# Redesigning a minibinder against CheW

The surface of CheW covered by this binder consisted of several β-strands, a short stretch of helix and the neighbouring loops. The target was the chemotaxis protein from Deferribacter, or possibly one domain of it, and the binder was an 80-residue miniprotein.

Target sequence: MALKQFVVFSLLNEKYAIDIMKVDEIIRMMEITTIPKAEYFIEGIINLRGKVIPVIDLKKKFGLEPKEYDKYTRIMVVNIRDKKIGFIVDEVDEVMRIDEDDIDSTSTFTSNINDNFIIGVAKTEKGLIVIIDIEKVVSDEETAGLDIY

Starting binder: MIFKGFKIREVDYTDDGFLLEVEIDEDYDYDELYYFFTNDPEARAILDDIIEDAGLDPDDYDLVLFFAGKNVFIFLRKKQ

Computed backbone of the complex, before any changes:
Amino acid sequence: MALKQFVVFSLLNEKYAIDIMKVDEIIRMMEITTIPKAEYFIEGIINLRGKVIPVIDLKKKFGLEPKEYDKYTRIMVVNIRDKKIGFIVDEVDEVMRIDEDDIDSTSTFTSNINDNFIIGVAKTEKGLIVIIDIEKVVSDEETAGLDIY
Amino acid sequence: MIFKGFKIREVDYTDDGFLLEVEIDEDYDYDELYYFFTNDPEARAILDDIIEDAGLDPDDYDLVLFFAGKNVFIFLRKKQ
Repeated sequence: MALKQFVVFSLLNEKYAIDIMKVDEIIRMMEITTIPKAEYFIEGIINLRGKVIPVIDLKKKFGLEPKEYDKYTRIMVVNIRDKKIGFIVDEVDEVMRIDEDDIDSTSTFTSNINDNFIIGVAKTEKGLIVIIDIEKVVSDEETAGLDIY
Repeated sequence: MIFKGFKIREVDYTDDGFLLEVEIDEDYDYDELYYFFTNDPEARAILDDIIEDAGLDPDDYDLVLFFAGKNVFIFLRKKQ
């Protein structure tokens, strides 16, 4: 059975989803410590119960317009190649089941986003959802650069 | 079911794990919820019972706690 559970989140007015198995934690915004000379998409680090976790603004990574953080803003703590990385998103909407057979991999969500991390687009009762392979959002080189020595 | 003021219901079960919804009426301290569901023996027993009722071993699952919309979810994730 190819039915999987996905965490659905929002960037601006668009819906995205990632595999729930990649998500370790979804938290409210907390104080972020900036890192000098970090890449533009790296907001900094957070201290989550003694663990130092780098935090990426997903809108900046995708080249989207900025938005001020509000009470709906969330940090999705995701496990990528055995590293915990936080992704700032505008809102986490729900968890839903999406049949992988219903994901149209021939469509592209392409106008302003590099699509190497897009698995496809799912048409759901809630509208169109762009399915993301979160491990491909951050390259192997970028992931190595996020090690906090 | 209602457990210490939390309404917990099983939402879904797949090969990846068990998705539970925790319904609460008010704002809550995330750290208190995290500590409660990871450390309280009665909370642990309820979560273990859900896994055992499906014929599965609780030792094969991790607990993931997260916010989605206005609700709190517990995902009992199959260990890889």

All structures and binding effects described here were computed, not measured. Each design was made from, and compared with, the best one so far, called the template. The first template, the starting binder, had no reliable predicted position on CheW.

## Design 1: p.Tyr30Lys and p.Tyr34Lys

Replacing two tyrosines in the binder's first helix with lysines was predicted to impair binding. Neither version docked convincingly, so no contacts could explain the result. The template stayed.

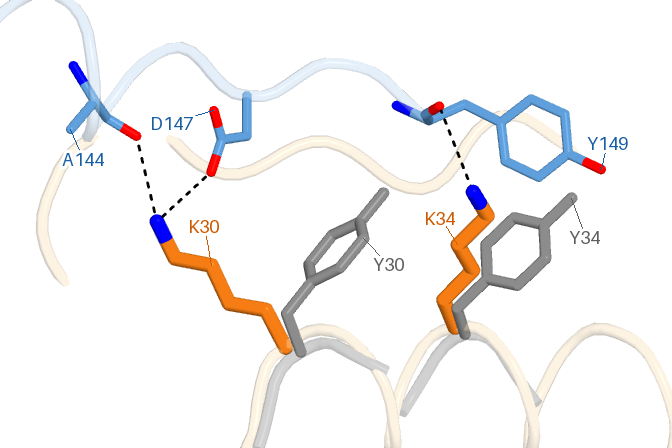
p.Tyr30Lys and p.Tyr34Lys with target Ala144, Asp147 and Tyr149 (blue), the old binder overlaid on the new pose, old side chains gray and new ones orange. Only one of the repeated predictions is pictured each time, with dashes for its possible hydrogen bonds; a bond that most other predictions lack is treated as absent in the text.

## Design 2: p.Phe67Trp

Tryptophan at position 67, in the binder's third strand, left predicted binding about the same. This design did find a pose, with Trp67 hydrogen-bonded backbone to backbone with target Ile26 and resting against target Arg28, but it was not carried forward.

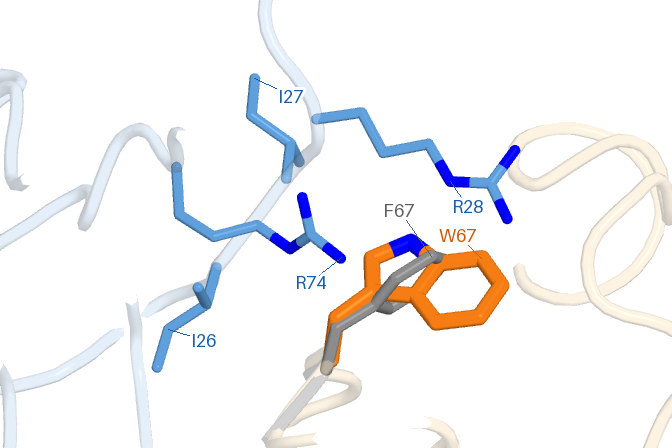
p.Phe67Trp with target Ile26, Ile27, Arg28 and Arg74.

## Design 3: p.Tyr34Phe

Removing the hydroxyl from binder Tyr34 was expected to make little difference. Placement on CheW remained uncertain with either ring, and tyrosine was retained.

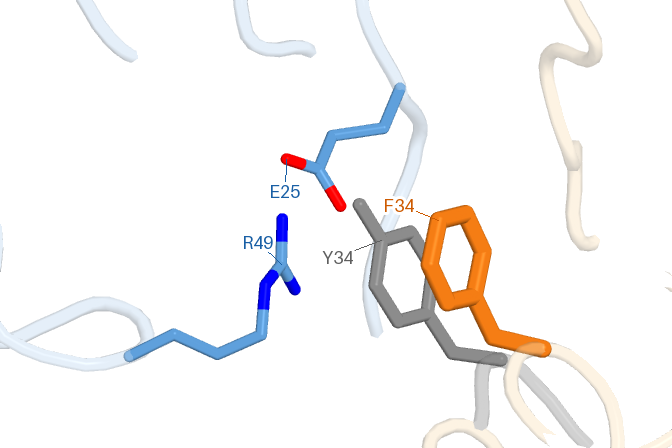
p.Tyr34Phe with target Glu25 and Arg49.

## Design 4: p.Lys70Asp

With aspartate replacing lysine at binder loop position 70, the design was predicted to bind more tightly. It now had a credible pose, although Asp70 only grazed target Tyr72, too little to explain the gain. Reversing the charge may have suited the arginines on this face of CheW. This became the template.

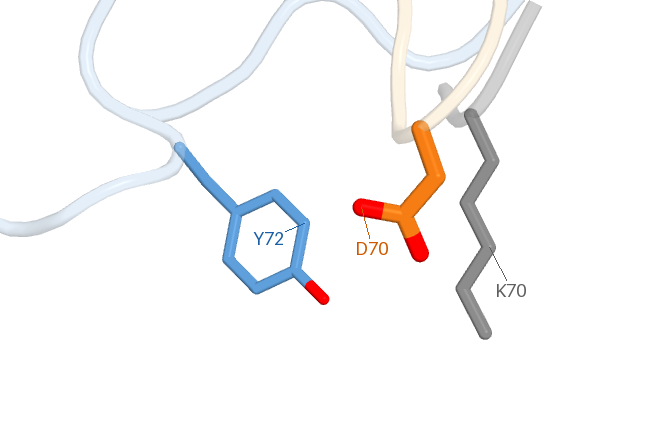
p.Lys70Asp with target Tyr72.

## Design 5: p.Asp12Tyr

Tyrosine at position 12, in the binder's first strand, was predicted to impair binding severely. Asp12 had hydrogen-bonded to target Gln5 and formed a salt bridge with target Arg97. A bulky, neutral ring could not supply that charge pairing, which may be why the pose became unreliable. Asp12 stayed.

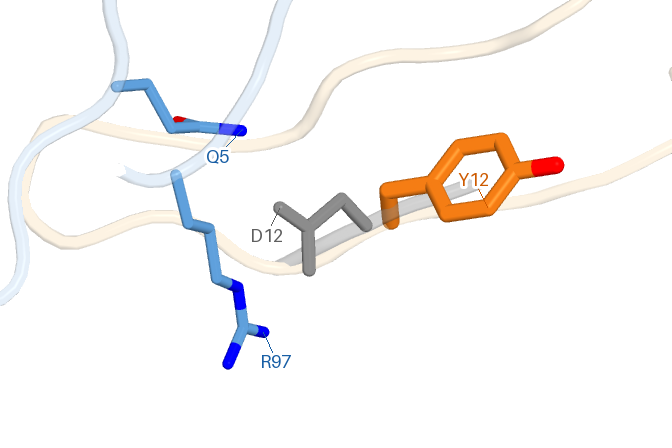
p.Asp12Tyr, overlaid on the earlier design's pose, with target Gln5 and Arg97.

## Design 6: p.Phe67Tyr

Adding a hydroxyl to binder Phe67 had no clear effect on predicted binding, and the template was unchanged. Both residues paired with the backbone of target Ile26 and lay against target Arg28 and Arg74, though tyrosine lacked a backbone hydrogen bond to Arg74. Together with the tryptophan result, this suggested that various aromatic rings fitted here.

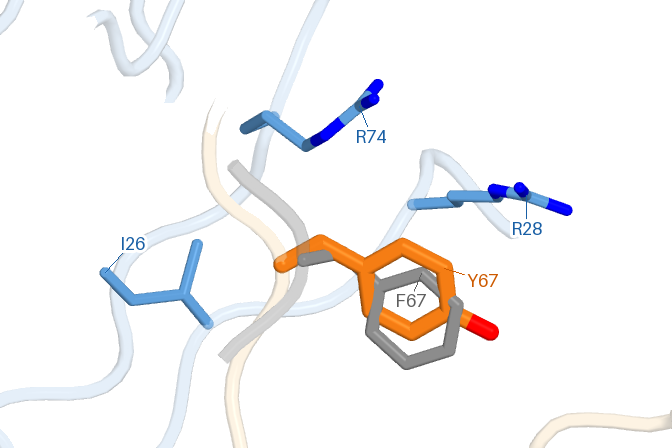
p.Phe67Tyr with target Ile26, Arg28 and Arg74.

## Design 7: p.Asp12Arg

Arginine at binder position 12 was expected to hurt. It kept the hydrogen bond to target Gln5 and reached the backbone of target Val95, but the salt bridge to Arg97 disappeared, as did binder Thr14's bond to Gln5. Hydrogen bonding apparently could not substitute for negative charge, and the change was dropped.

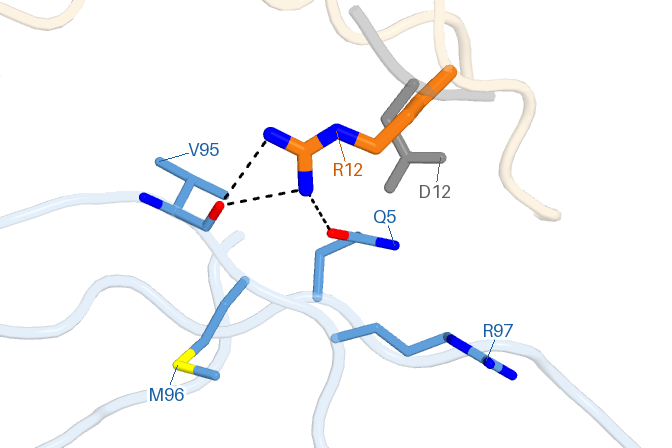
p.Asp12Arg with target Gln5, Val95, Met96 and Arg97.

## Design 8: p.Asp12Asn and p.Phe75Trp

Pairing asparagine at position 12 with tryptophan at 75, in the binder's fourth strand, gave a design predicted to bind far more weakly. It lost its defined pose and was discarded. Asparagine removed the charge facing target Arg97, while tryptophan may have crowded target Ile20 and Met21, where Phe75 had nestled. Either could have been responsible.

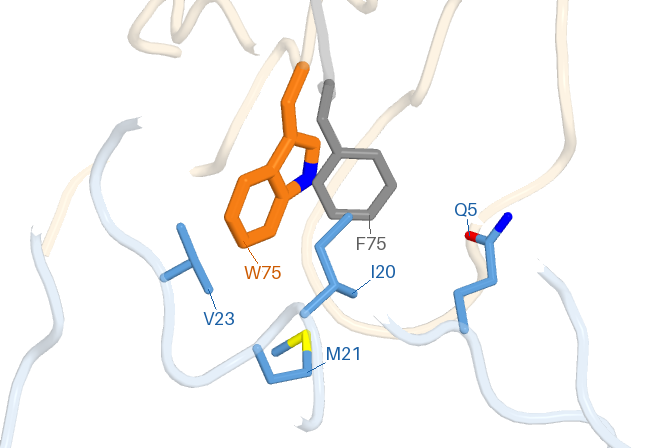
p.Phe75Trp with target Gln5, Ile20, Met21 and Val23.

## Design 9: p.Leu19Arg

Swapping leucine for arginine in the binder's second strand was predicted to impair binding. Arg19 still touched target Val95, as Leu19 had, but binder Asp12 lost its bond to Gln5 and binder Phe75 lost contact with Met21. A long, charged chain beside a hydrophobic valine may have unsettled its neighbours. Leucine remained.

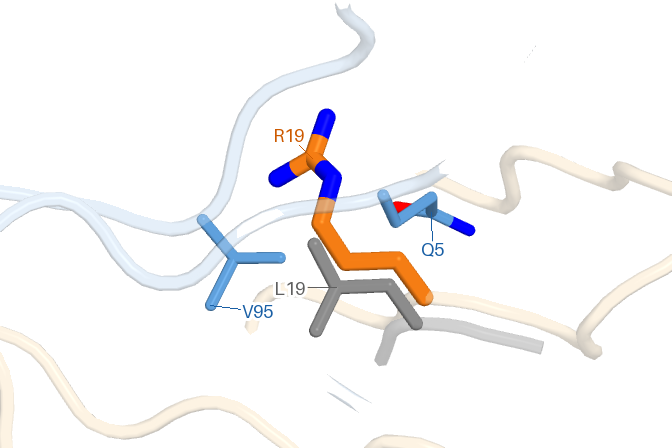
p.Leu19Arg with target Gln5 and Val95.

## Design 10: p.Tyr30Asp

Aspartate at position 30 of the first helix was predicted to improve binding greatly. Tyr30 had hydrogen-bonded to target Glu25 and leaned on Ile27; Asp30 instead formed a salt bridge with target Arg28. Binder Tyr28 gained a hydrogen bond to that same arginine, and binder Asp31 gained a salt bridge with target Arg49. Two acids now faced two arginines, a likely source of the gain. This design became the template.

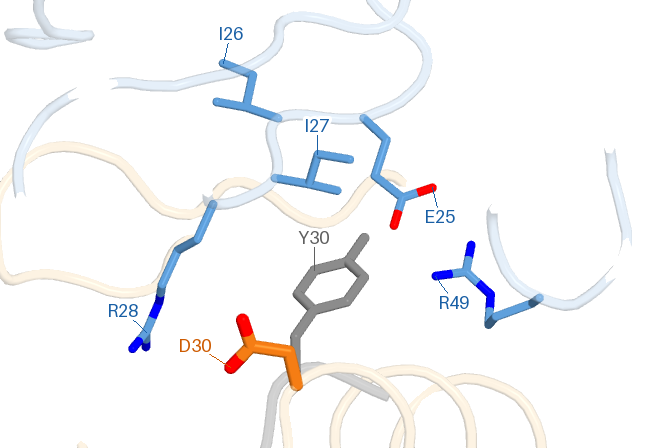
p.Tyr30Asp with target Glu25, Ile26, Ile27, Arg28 and Arg49.

## Design 11: p.Arg77Asn

Shortening Arg77 in the binder's fourth strand to asparagine was expected to hurt badly. The arginine had hydrogen-bonded to the backbone of target Met21 and Val23 and formed a salt bridge with Asp24. Asparagine lacked the charge and probably the reach, and no dependable pose remained. Arginine was kept.

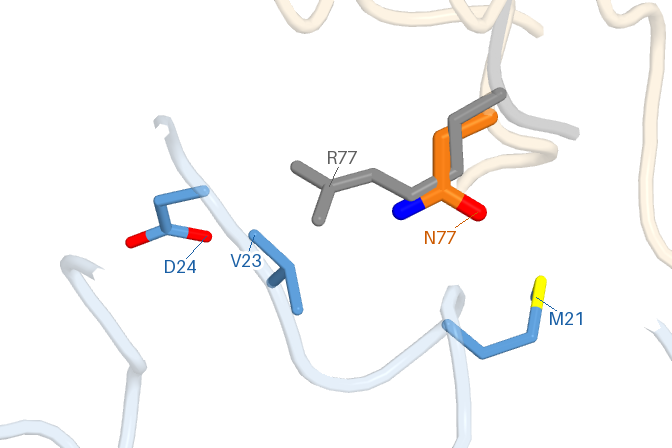
p.Arg77Asn with target Met21, Val23 and Asp24.

## Design 12: p.Tyr34Gln and p.Tyr35Gln

With glutamines replacing these adjacent helix tyrosines, the binder was predicted to bind more weakly. Both rings had lain against target Arg49; Gln34 maintained contact, but Gln35 scarcely reached it. Flat aromatic faces often suit arginine, which may explain the preference, though the two changes were not separated. Neither was adopted.

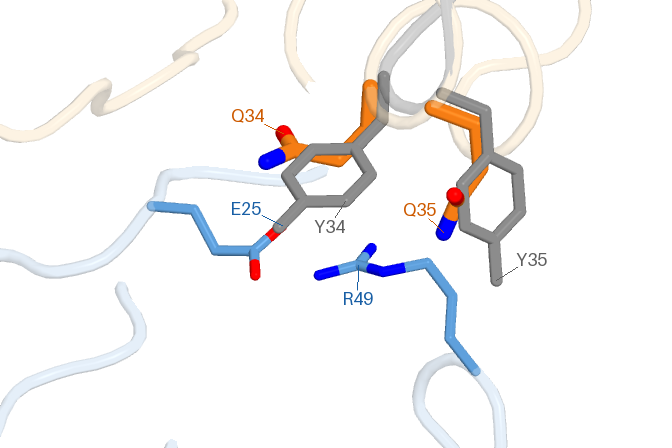
p.Tyr34Gln and p.Tyr35Gln with target Glu25 and Arg49.

## Design 13: p.Tyr34Ile and p.Phe66His

Isoleucine at helix position 34 plus histidine at 66, in the third strand, was predicted to impair binding sharply. Tyr34 had contacted target Arg49, and Phe66 had sat among target Val7, Ile20, Val23, Ile26 and Val95. A polar ring in that oily patch, the loss of the tyrosine, or both could explain why the design no longer docked reliably. The template stood.

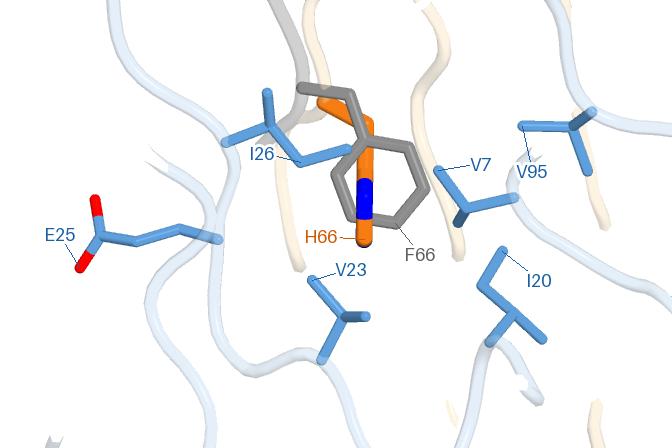
p.Phe66His with target Val7, Ile20, Val23, Glu25, Ile26 and Val95.

## Design 14: p.Leu65Tyr

Tyrosine at position 65 of the third strand yielded a design predicted to bind much more weakly. The backbone bond to target Ile26 survived, but binder Asp31 lost its salt bridge with Arg49, and binder Phe67 its backbone bond to Arg74. The damage looked indirect, perhaps from the larger ring disturbing the binder's own packing. Leu65 stayed.

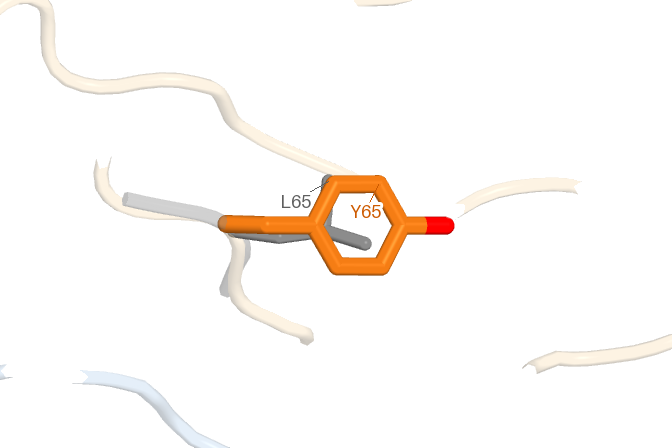
p.Leu65Tyr, with no target residue close enough to be drawn.

## Design 15: p.Tyr28Trp and p.Arg77Gln

Tryptophan at binder loop position 28, combined with glutamine at 77, was expected to hurt considerably. Trp28 made a backbone hydrogen bond to target Arg28 but lost the tyrosine's packing against it. Gln77 held on to target Met21 while losing Val23 and the Asp24 salt bridge. That echoed the asparagine result, although tryptophan may have shared the blame. Both were set aside.

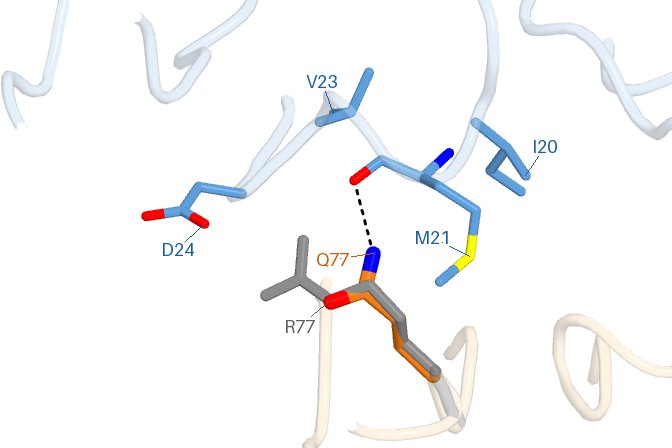
p.Arg77Gln with target Ile20, Met21, Val23 and Asp24.

## Design 16: p.Phe66Leu and p.Ala68Ile

Leucine at 66 and isoleucine at 68, both in the binder's third strand, were together predicted to improve binding. Leu66 touched only Ile26 of the target patch that phenylalanine had covered. Ile68 met target Val92, as alanine had, and binder Gly69 lost its backbone bond to that valine. These contacts did not explain the gain, though redistributing hydrophobic bulk may have eased the fit. The pair entered the template.

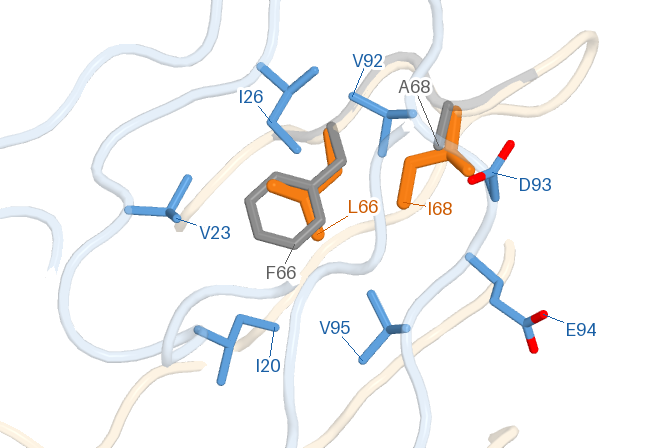
p.Phe66Leu and p.Ala68Ile with target Ile20, Val23, Ile26, Val92, Asp93, Glu94 and Val95.

## Design 17: p.Asp16Glu and p.Ile46Leu

Glutamate at loop position 16 and leucine at 46, in the binder's second helix, left predicted binding essentially unchanged. Glu16 added contacts with target Lys4 and the Gln5 backbone but, like aspartate, sat near the negative charge of target Asp19. Neither residue at 46 made lasting contact with CheW. Binder Gly69 regained its bond to Val92, while binder Asp12 lost its bond to Gln5. The template was retained.

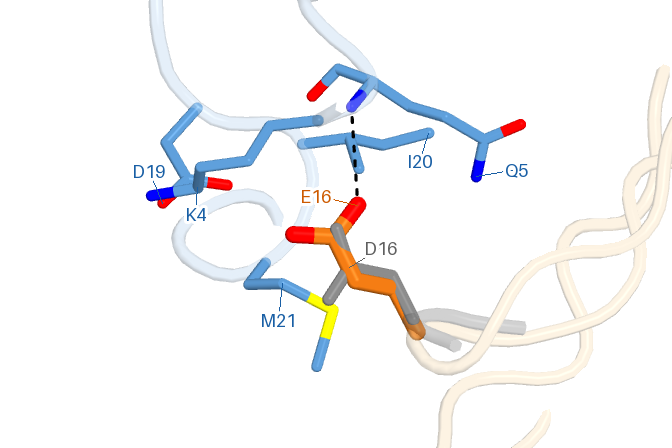
p.Asp16Glu with target Lys4, Gln5, Asp19, Ile20 and Met21.

## What CheW wants from a binder

The best overall was design 16, carrying p.Tyr30Asp, p.Phe66Leu, p.Ala68Ile and p.Lys70Asp. It was predicted to bind far more tightly than the starting binder, with a confidently modelled interface.

Final binder: MIFKGFKIREVDYTDDGFLLEVEIDEDYDDDELYYFFTNDPEARAILDDIIEDAGLDPDDYDLVLLFIGDNVFIFLRKKQ

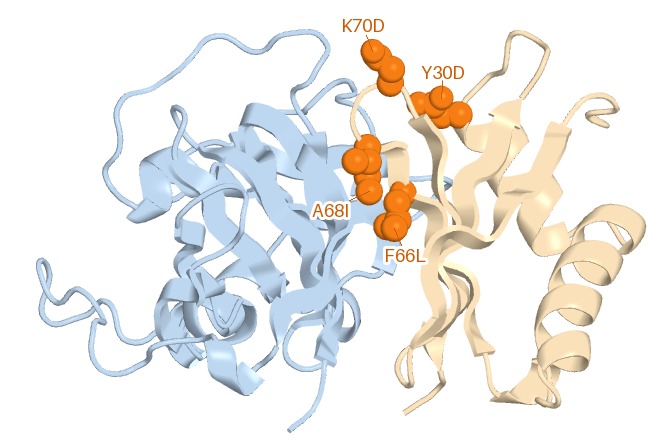
The final complex, with CheW pale blue, the binder pale orange and side chains that differ from the start as orange spheres.

The predictions favored a binder strand paired with the backbone of target Ile26 through positions 65 and 67, with leucine at 65 and any of the aromatic rings tried at 67. Hydrophobic side chains accompanied it: binder Leu66 on target Ile26, Ile68 on Val92, Leu19 on Val95, and Phe75 on Ile20 and Met21.

Around this core, they favored complementary charges. Binder Asp12, Asp30 and Asp31 met target Arg97, Arg28 and Arg49, respectively, while binder Arg77 paired with target Asp24 and the nearby backbone. Aspartate was also preferred to lysine at 70, and the binder's tyrosines at 28, 34 and 35 lay against target arginines.

The predictions argued against giving up the charge at binder positions 12 or 77, putting arginine at 19, or placing tyrosine at 65. Polar replacements at 34, 35 and 66 also fared poorly, though they were tried only in combinations.